Q: A glycine on a helix of the target, with no side chain to offer, meets the binder backbone to backbone. The target is the cyclin-dependent kinases regulatory subunit from Ciliophora, and the binder is a nanobody, numbered sequentially rather than by an antibody scheme.

Target: MPHYPDEIEYSDKYYDDEYEYRHVSLPRKIYKMIPPGKLLEEDEWRGIGVQQSRGWAHYEIHDPEPYILLFRRPLGTDPLTGKILK

Starting nanobody: DVQLVESGGGLVNPGGSLRLSCAASGRISFTHIMGWFRQAPGKEREFVVAILWNGETEDAVSLEGRFTISRDNAKNTVYLQINSLRPEDTAVYYCASSRLINAELSFEPENIDYWGQGTLVTVSS

Predicted starting complex, target first:
Amino acid sequence: MPHYPDEIEYSDKYYDDEYEYRHVSLPRKIYKMIPPGKLLEEDEWRGIGVQQSRGWAHYEIHDPEPYILLFRRPLGTDPLTGKILK
Amino acid sequence: DVQLVESGGGLVNPGGSLRLSCAASGRISFTHIMGWFRQAPGKEREFVVAILWNGETEDAVSLEGRFTISRDNAKNTVYLQINSLRPEDTAVYYCASSRLINAELSFEPENIDYWGQGTLVTVSS
């Protein structure tokens, strides 16, 4: 049973050896604006109201609950520029 | 860097119909609202109709449903079907586009990012 949130909801971050991750859950009204199965570019997910720092990529569709956007970025990403810090 | 090109305007008799087209090119995505405004000589541009990528529409209440918008997402083209034309429908019809901001539809003239050149519709008396 789908559990659309009333407002955009942001998970805490989680990590593996290469990436930090976050998922963002969309309200039903917002999700209905998106083409099914489309990985969103940054300007697209910002346009629908997702607010987060730079460098995040919408990297995979979560098939059971596709209104949950799966994001990741490389460890060491500068949140202000989206580029890798040295 | 979106370009909008209208076509289909012309001279029609009262009670007639026209179909306008607007071809969009450049960097277009589902976040672009598409729609139509019109401007009669000496008057302000007025909203006619808008459409989202998912097909949801919003019409100007004063136009009594005589204006129907549709879109072909594969061609990046929107269409305006104008029925039961009246002399007061004489105007330049402009295709317009704005980007979604925070998933909100805002299709006011001051919020439009891109305008087409316009196509003239003249309804004879």
């Amino acid at each position: 049973m789908p559990h659309y949130p009333d407002e955009i909801e942001y998970s805490d971050k989680y990590y593996d050896d290469e990436y930090e991750y976050r998922h963002v859950s969309l309200p039903r009204k917002i999700y209905k604006m998106i083409p099914p199965g489309k990985l969103l570019e940054e300007d697209e997910w910002r346009g629908i109201g997702v607010q987060q720092s730079r460098g995040w990529a919408h990297y995979e569709i979560h098939d059971p609950e596709p209104y949950i956007l799966l994001f990741r970025r490389p460890l060491g990403t500068d949140p202000l520029t989206g580029k890798i810090l040295k | 860097d979106v370009q909008l090109v209208e076509s289909g305007g012309g001279l029609v008799n009262p009670g007639g119909s026209l179909r306008l087209s607007c071809a969009a090119s450049g960097r277009i995505s589902f976040t672009h609202i598409m729609g139509w405004f019109r401007q009669a000589p000496g008057k302000e541009r007025e909203f006619v109709v808008a459409i989202l990528w998912n097909g949801e529409t919003e019409d100007a209440v004063s136009l009594e449903g005589r204006f129907t918008i549709s879109r072909d997402n594969a061609k990046n083209t929107v269409y305006l079907q104008i029925n039961s034309l009246r002399p007061e429908d004489t105007a330049v019809y402009y295709c317009a586009s704005s980007r979604l901001i925070n998933a909100e539809l805002s299709f006011e003239p001051e919020n439009i990012d891109y305008w087409g050149q316009g196509t003239l519709v003249t309804v004879s008396s």

How do they fit together?

A: Every complex here is a computer model, so the binding outcomes are predicted rather than measured. That glycine, target G47, forms backbone hydrogen bonds with N102 and A103 in the binder's CDR3 loop, and A103 rests against target I30, M33 and I48. In CDR1, F30 sits among target M33, I34, P35, K38, L40, E44 and I48. Binder S29 and T31 lean on target E44, while binder R27 forms a salt bridge with target D43. In CDR2, W53 covers target P35 and P36, and N54 hydrogen-bonds to the backbone of target K32.

Q: What do the binder replacements F30V and L100F do?

A: The variant comes out far behind in the prediction, with no reliable placement on the target. Valine probably cannot fill the largely nonpolar space around the F30 ring. In CDR3, phenylalanine adds bulk where L100 only grazes target M33 and G47, so either replacement could be responsible.

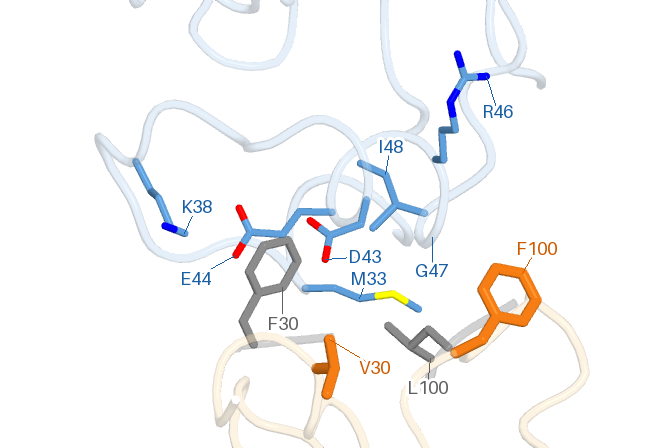
F30V and L100F are overlaid on the earlier pose near target M33, E44 and I48, with old side chains gray, new ones orange and target residues blue. Each close-up shows one of several predicted models, with close polar atoms joined by dashes; a bond that most other predictions lack is treated as absent in the text.

Q: What about H32S and E56D?

A: This pair comes out ahead in the prediction and becomes the working design. Neither position, in CDR1 and CDR2 respectively, holds a lasting target contact before or after, although binder N54 gains packing against target M33. The smaller side chains may let the loops settle differently.

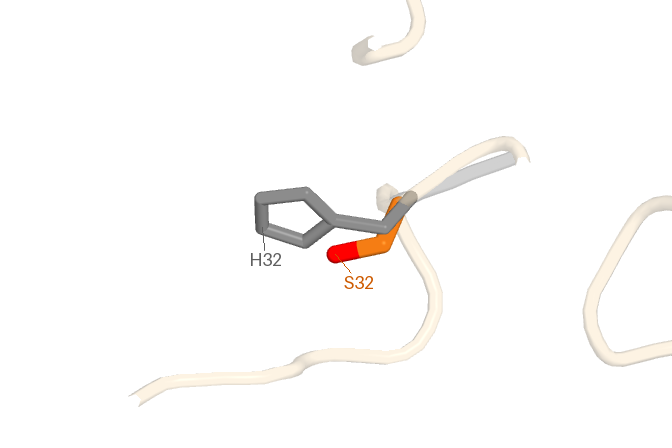
H32S is shown with no target residue close enough to draw.

Q: And M34L, W53Y, E110R and N111D?

A: The prediction is about level, so the working design stays. Tyrosine lies against target P35 as tryptophan does, suggesting that either aromatic ring can cover this proline. The other positions make no consistent target contact in either form.

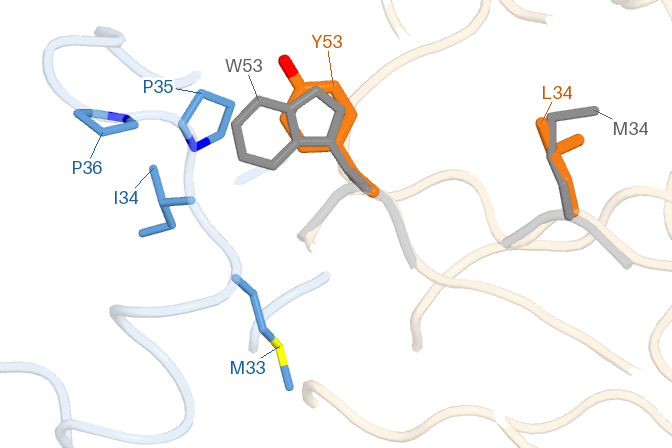
W53Y and M34L appear with target M33, I34, P35 and P36.

Q: How do T31I and S98A fare?

A: They roughly tie with the working design and are not kept. Isoleucine, branched near the backbone like threonine, preserves the packing against target E44, so the hydroxyl appears dispensable. Binder position 98, in CDR3, stays out of the interface.

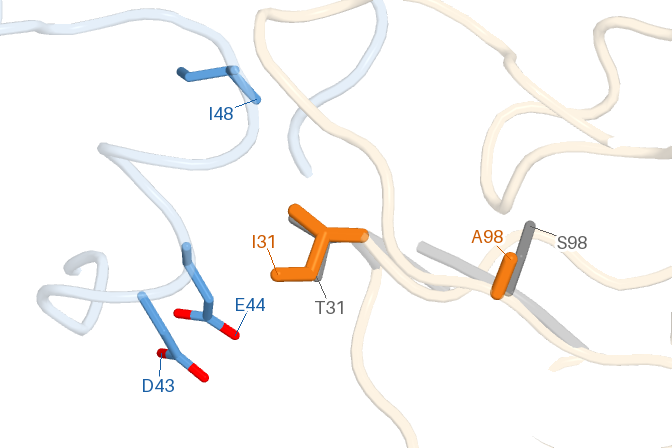
T31I and S98A are drawn with target D43, E44 and I48.

Q: What happens with T31L and L100I?

A: The prediction puts them far behind, without a trustworthy binding arrangement. Beforehand, binder T31 meets target E44, and binder L100 brushes target M33, G47 and I48. Both replacements move a side-chain branch point, which might disturb loop shape, but their effects cannot be separated.

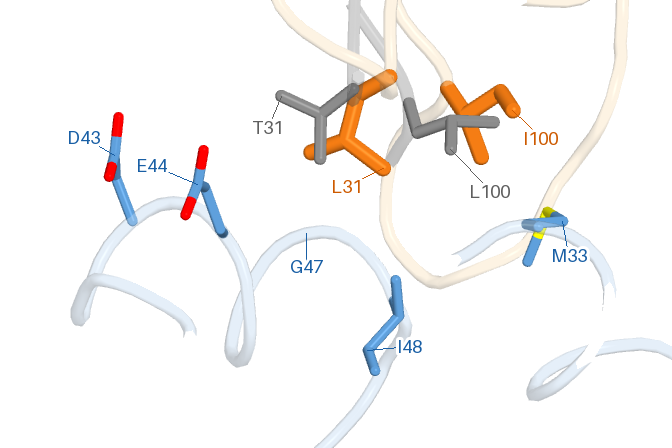
T31L and L100I are shown near target M33, E44 and G47.

Q: And T31I with A103F?

A: That variant comes out behind. F103 keeps alanine's contacts, and I31 reaches target D43 as well as E44. Binder L100 now presses on target G47, and binder N102 adds a backbone hydrogen bond to target R46. However, binder N54 loses its hold on target K32 and M33. The larger ring may favor CDR3 contact at the expense of CDR2, so added contacts need not mean a better design.

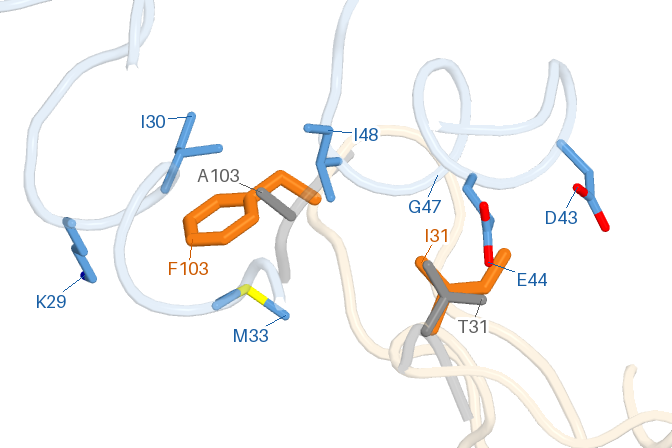
A103F and T31I appear beside target I30, M33, D43, E44 and I48.

Q: What about R27L, F30Y, N54G and L100Y?

A: They fall far behind, and the model finds no convincing fit. Leucine cannot form the salt bridge to target D43, and glycine has no amide to offer target K32. The tyrosines add a hydroxyl to the mostly nonpolar surroundings of binder F30 and bulk at position 100. Any of these could contribute.

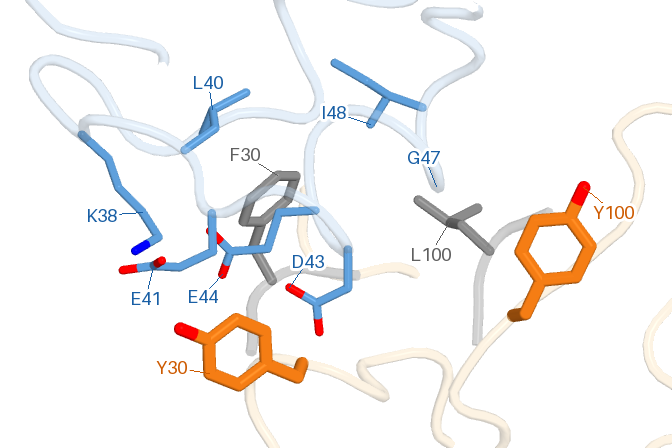
F30Y and L100Y are overlaid on the earlier pose near target K38, L40, E44 and G47.

Q: How about T31Y, N54Y, I101L and A103L?

A: This set also lands far behind in the prediction, with its placement uncertain. Larger side chains replace those meeting target E44, K32 and the I30, M33 and I48 patch, so crowding is plausible. Binder I101 only skims target G47, but its replacement may matter too.

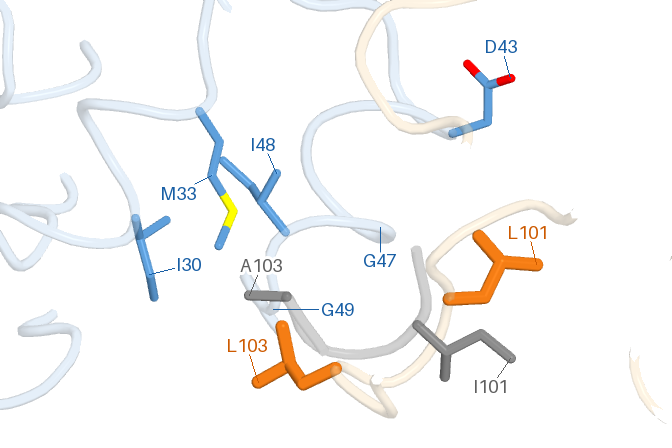
A103L and I101L are overlaid on the earlier pose beside target I30, M33, G47 and I48.

Q: What does F30V do alongside W53M?

A: The pair trails far behind the working design, and no dependable complex emerges. Both aromatic rings that meet target P35 are gone. A short valine and a flexible methionine probably offer a poorer surface to the proline and its neighbors.

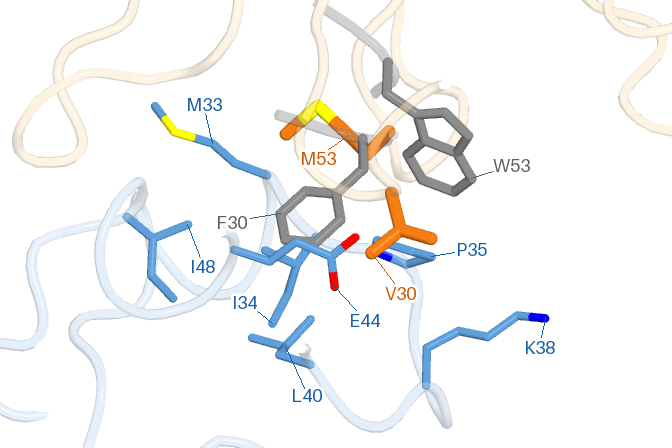
F30V and W53M are drawn with target I34, P35, L40 and I48.

Q: And N54W with A103H?

A: They come out far behind, with no settled position on the target. Tryptophan replaces the small amide that bonds to the backbone of target K32, while histidine brings a polar ring to nonpolar target I30, M33 and I48. Both could be awkward fits.

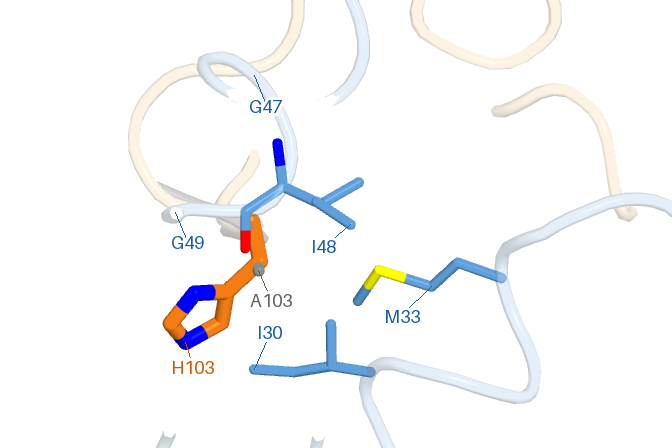
A103H is shown with target I30, M33, G47 and I48.

Q: What comes of T31I, E58K, I101V and S106R?

A: The prediction places this variant ahead, and all four replacements enter the working design. The contacts do not explain why. I31 still meets target E44, V101 still skims target G47, and binder positions 58 and 106 have no stable partner. Added positive charge might suit the acidic target D43 and E44 from a distance, but no replacement can take individual credit.

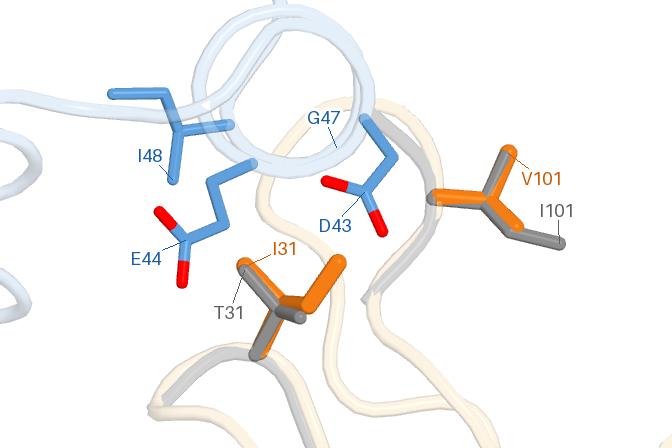
T31I and I101V appear near target D43, E44, G47 and I48.

Q: What about M34L and D113L?

A: These come out ahead in the prediction and are carried forward. Neither position, in CDR1 and CDR3 respectively, engages the target before or after, and binder F30 even loses its contact with target M33. An effect within the nanobody is possible, but the interface leaves the gain unexplained.

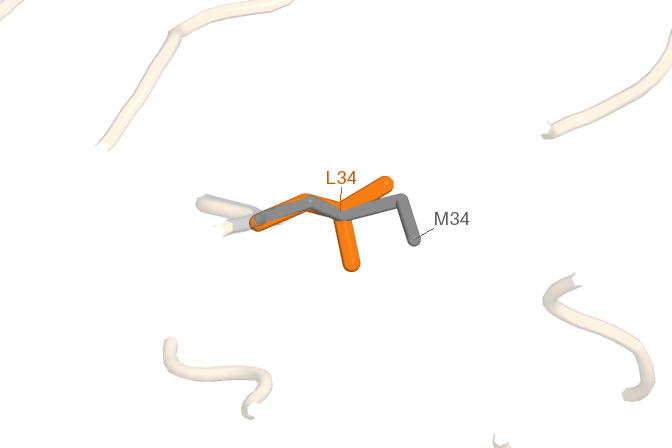
M34L is shown with no target residue within drawing range.

Q: How do I31T and L100Y compare?

A: They finish far behind the working design. T31 keeps the contact with target E44, and Y100 presses on target M33, which leucine only brushes. Binder F30 regains that methionine, but N54 and A103 lose it. A salt bridge that the working design by now makes from binder R99 to target D43 also disappears. Tyrosine may be displacing its neighbors, though it is not changed alone.

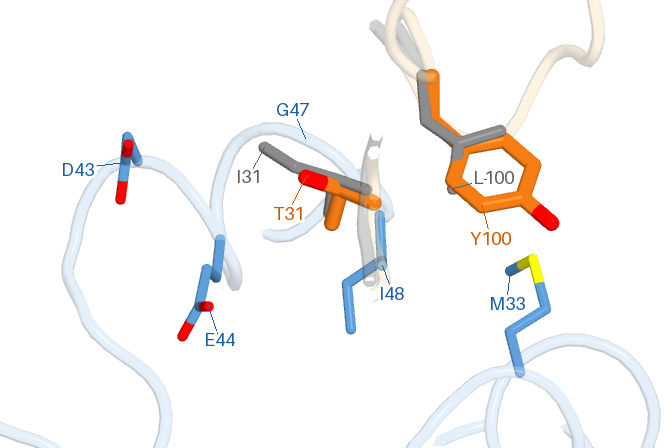
I31T and L100Y are drawn beside target M33, D43 and E44.

Q: And F30V with N54L?

A: The predicted result is far behind. V30 still reaches target P35, K38 and E44, adding a backbone hydrogen bond to E44, but loses the hydrophobic I34, L40 and I48. L54 meets target P35 in place of M33, and its side chain cannot hydrogen-bond to target K32. The new contacts seem poor compensation.

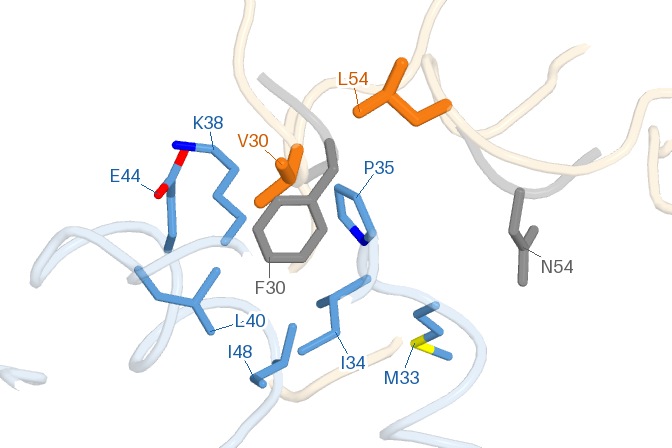
F30V and N54L appear among target M33, I34, P35, L40 and I48.

Q: What do S29R and N102Y do?

A: They come out far behind in the prediction. R29 keeps the packing on target E44 and adds salt bridges to target E41 and D43. Y102 retains the backbone bond to target G47 and reaches target Q51. Yet the nanobody shifts, and its R27 and R99 both lose target D43. The new arginine may compete for an acid that is already paired.

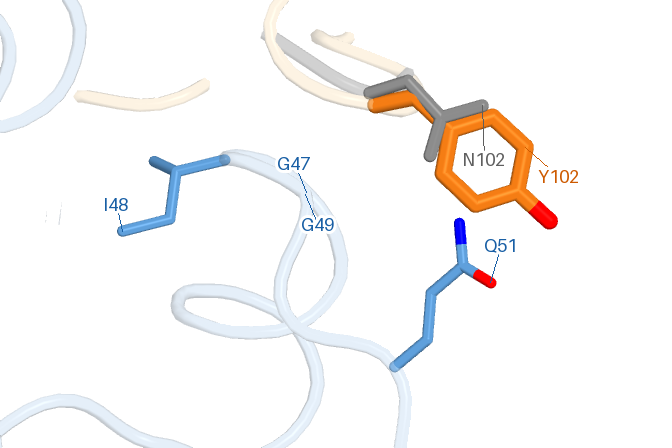
N102Y is shown near target G47, I48, G49 and Q51.

Q: What about I31V and L100R?

A: This variant drops far behind and has no credible docked arrangement. Valine trims the side chain facing target E44, while arginine puts a long, charged group beside target M33 and I48. The charge looks the likelier problem, though that is an inference.

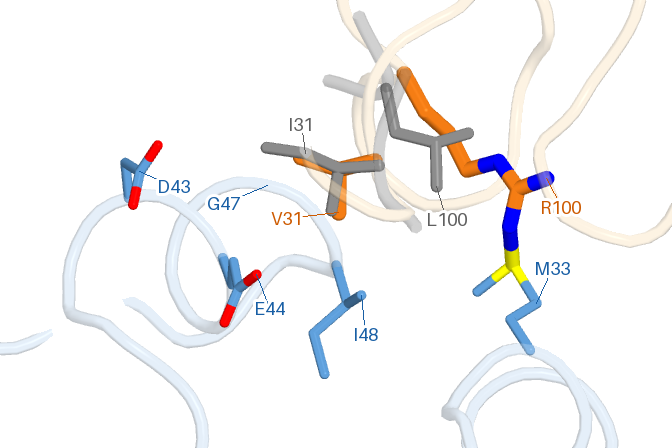
I31V and L100R are drawn with target M33, E44, G47 and I48.

Q: How do R99H and A103T fare?

A: The prediction leaves them far behind. H99 loses the salt bridge to target D43, as might be expected of a shorter, mostly neutral side chain. T103 keeps target I30, I48 and the backbone bond to G47 but loses M33, which binder L100 now meets more closely. Either loss could matter.

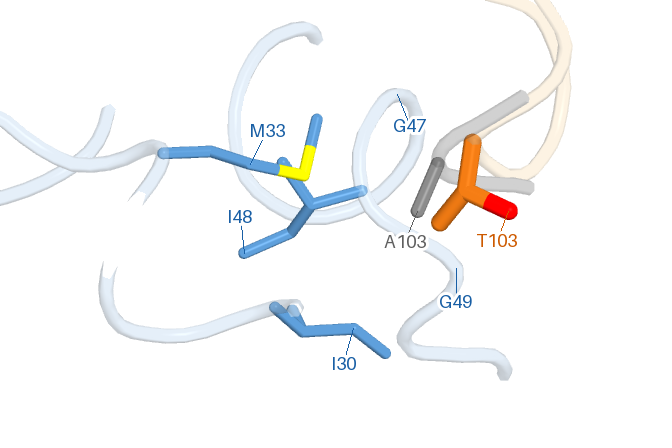
A103T appears beside target I30, M33, G47 and I48.

Q: And F30L with A103E?

A: They come out far behind, and the binder cannot be placed with confidence. Leucine stays hydrophobic but lacks the broad ring that spans target I34, L40 and I48. Glutamate brings charge to the nonpolar patch that alanine occupies, which is probably costly.

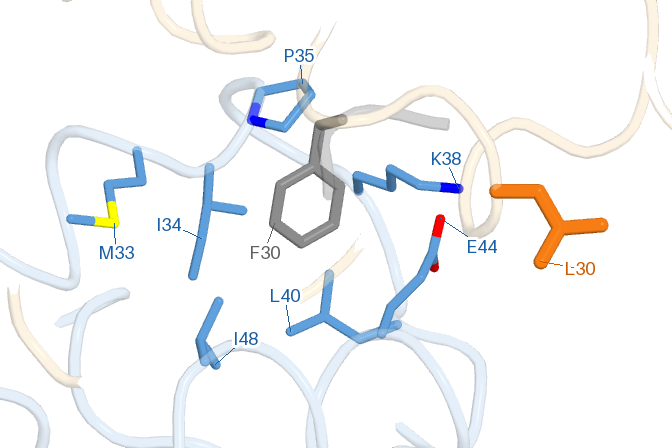
F30L is overlaid on the earlier pose among target I34, P35, L40 and I48.

Q: Which design is best overall?

A: It is the working design carrying T31I, H32S, M34L, E56D, E58K, I101V, S106R and D113L. It comes out far ahead of the start in the prediction, with a confidently modelled interface.

Final nanobody: DVQLVESGGGLVNPGGSLRLSCAASGRISFISILGWFRQAPGKEREFVVAILWNGDTKDAVSLEGRFTISRDNAKNTVYLQINSLRPEDTAVYYCASSRLVNAELRFEPENILYWGQGTLVTVSS

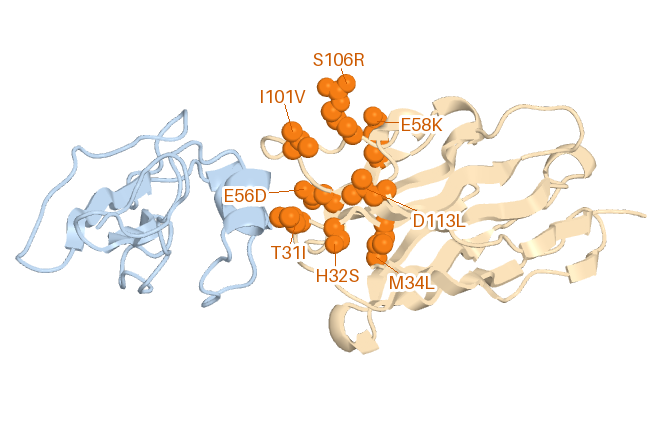
The whole final complex shows the target in pale blue and the binder in pale orange, with side chains that differ from the start as orange spheres.

Q: What does this target want from a binder?

A: The predictions favor phenylalanine at binder position 30, against target I34, P35, L40 and I48, and a small alanine at 103, where the CDR3 backbone bonds to target G47. Around these, they favor asparagine at 54 for the backbone of target K32 and arginines at 27 and 99 for target D43. Tryptophan or tyrosine at 53 suits target P35, while serine at 29 and isoleucine or threonine at 31 suit target E44.

Every variant that replaces binder F30, N54, L100 or A103 falls behind, so even the lightly touching L100 looks worth keeping, although grouped replacements leave individual blame uncertain. The predictions discourage bulk or charge at 100 and 103, and new contacts that displace existing ones. The gains they favor come with changes mostly outside the direct interface, leaving its central side chains in place.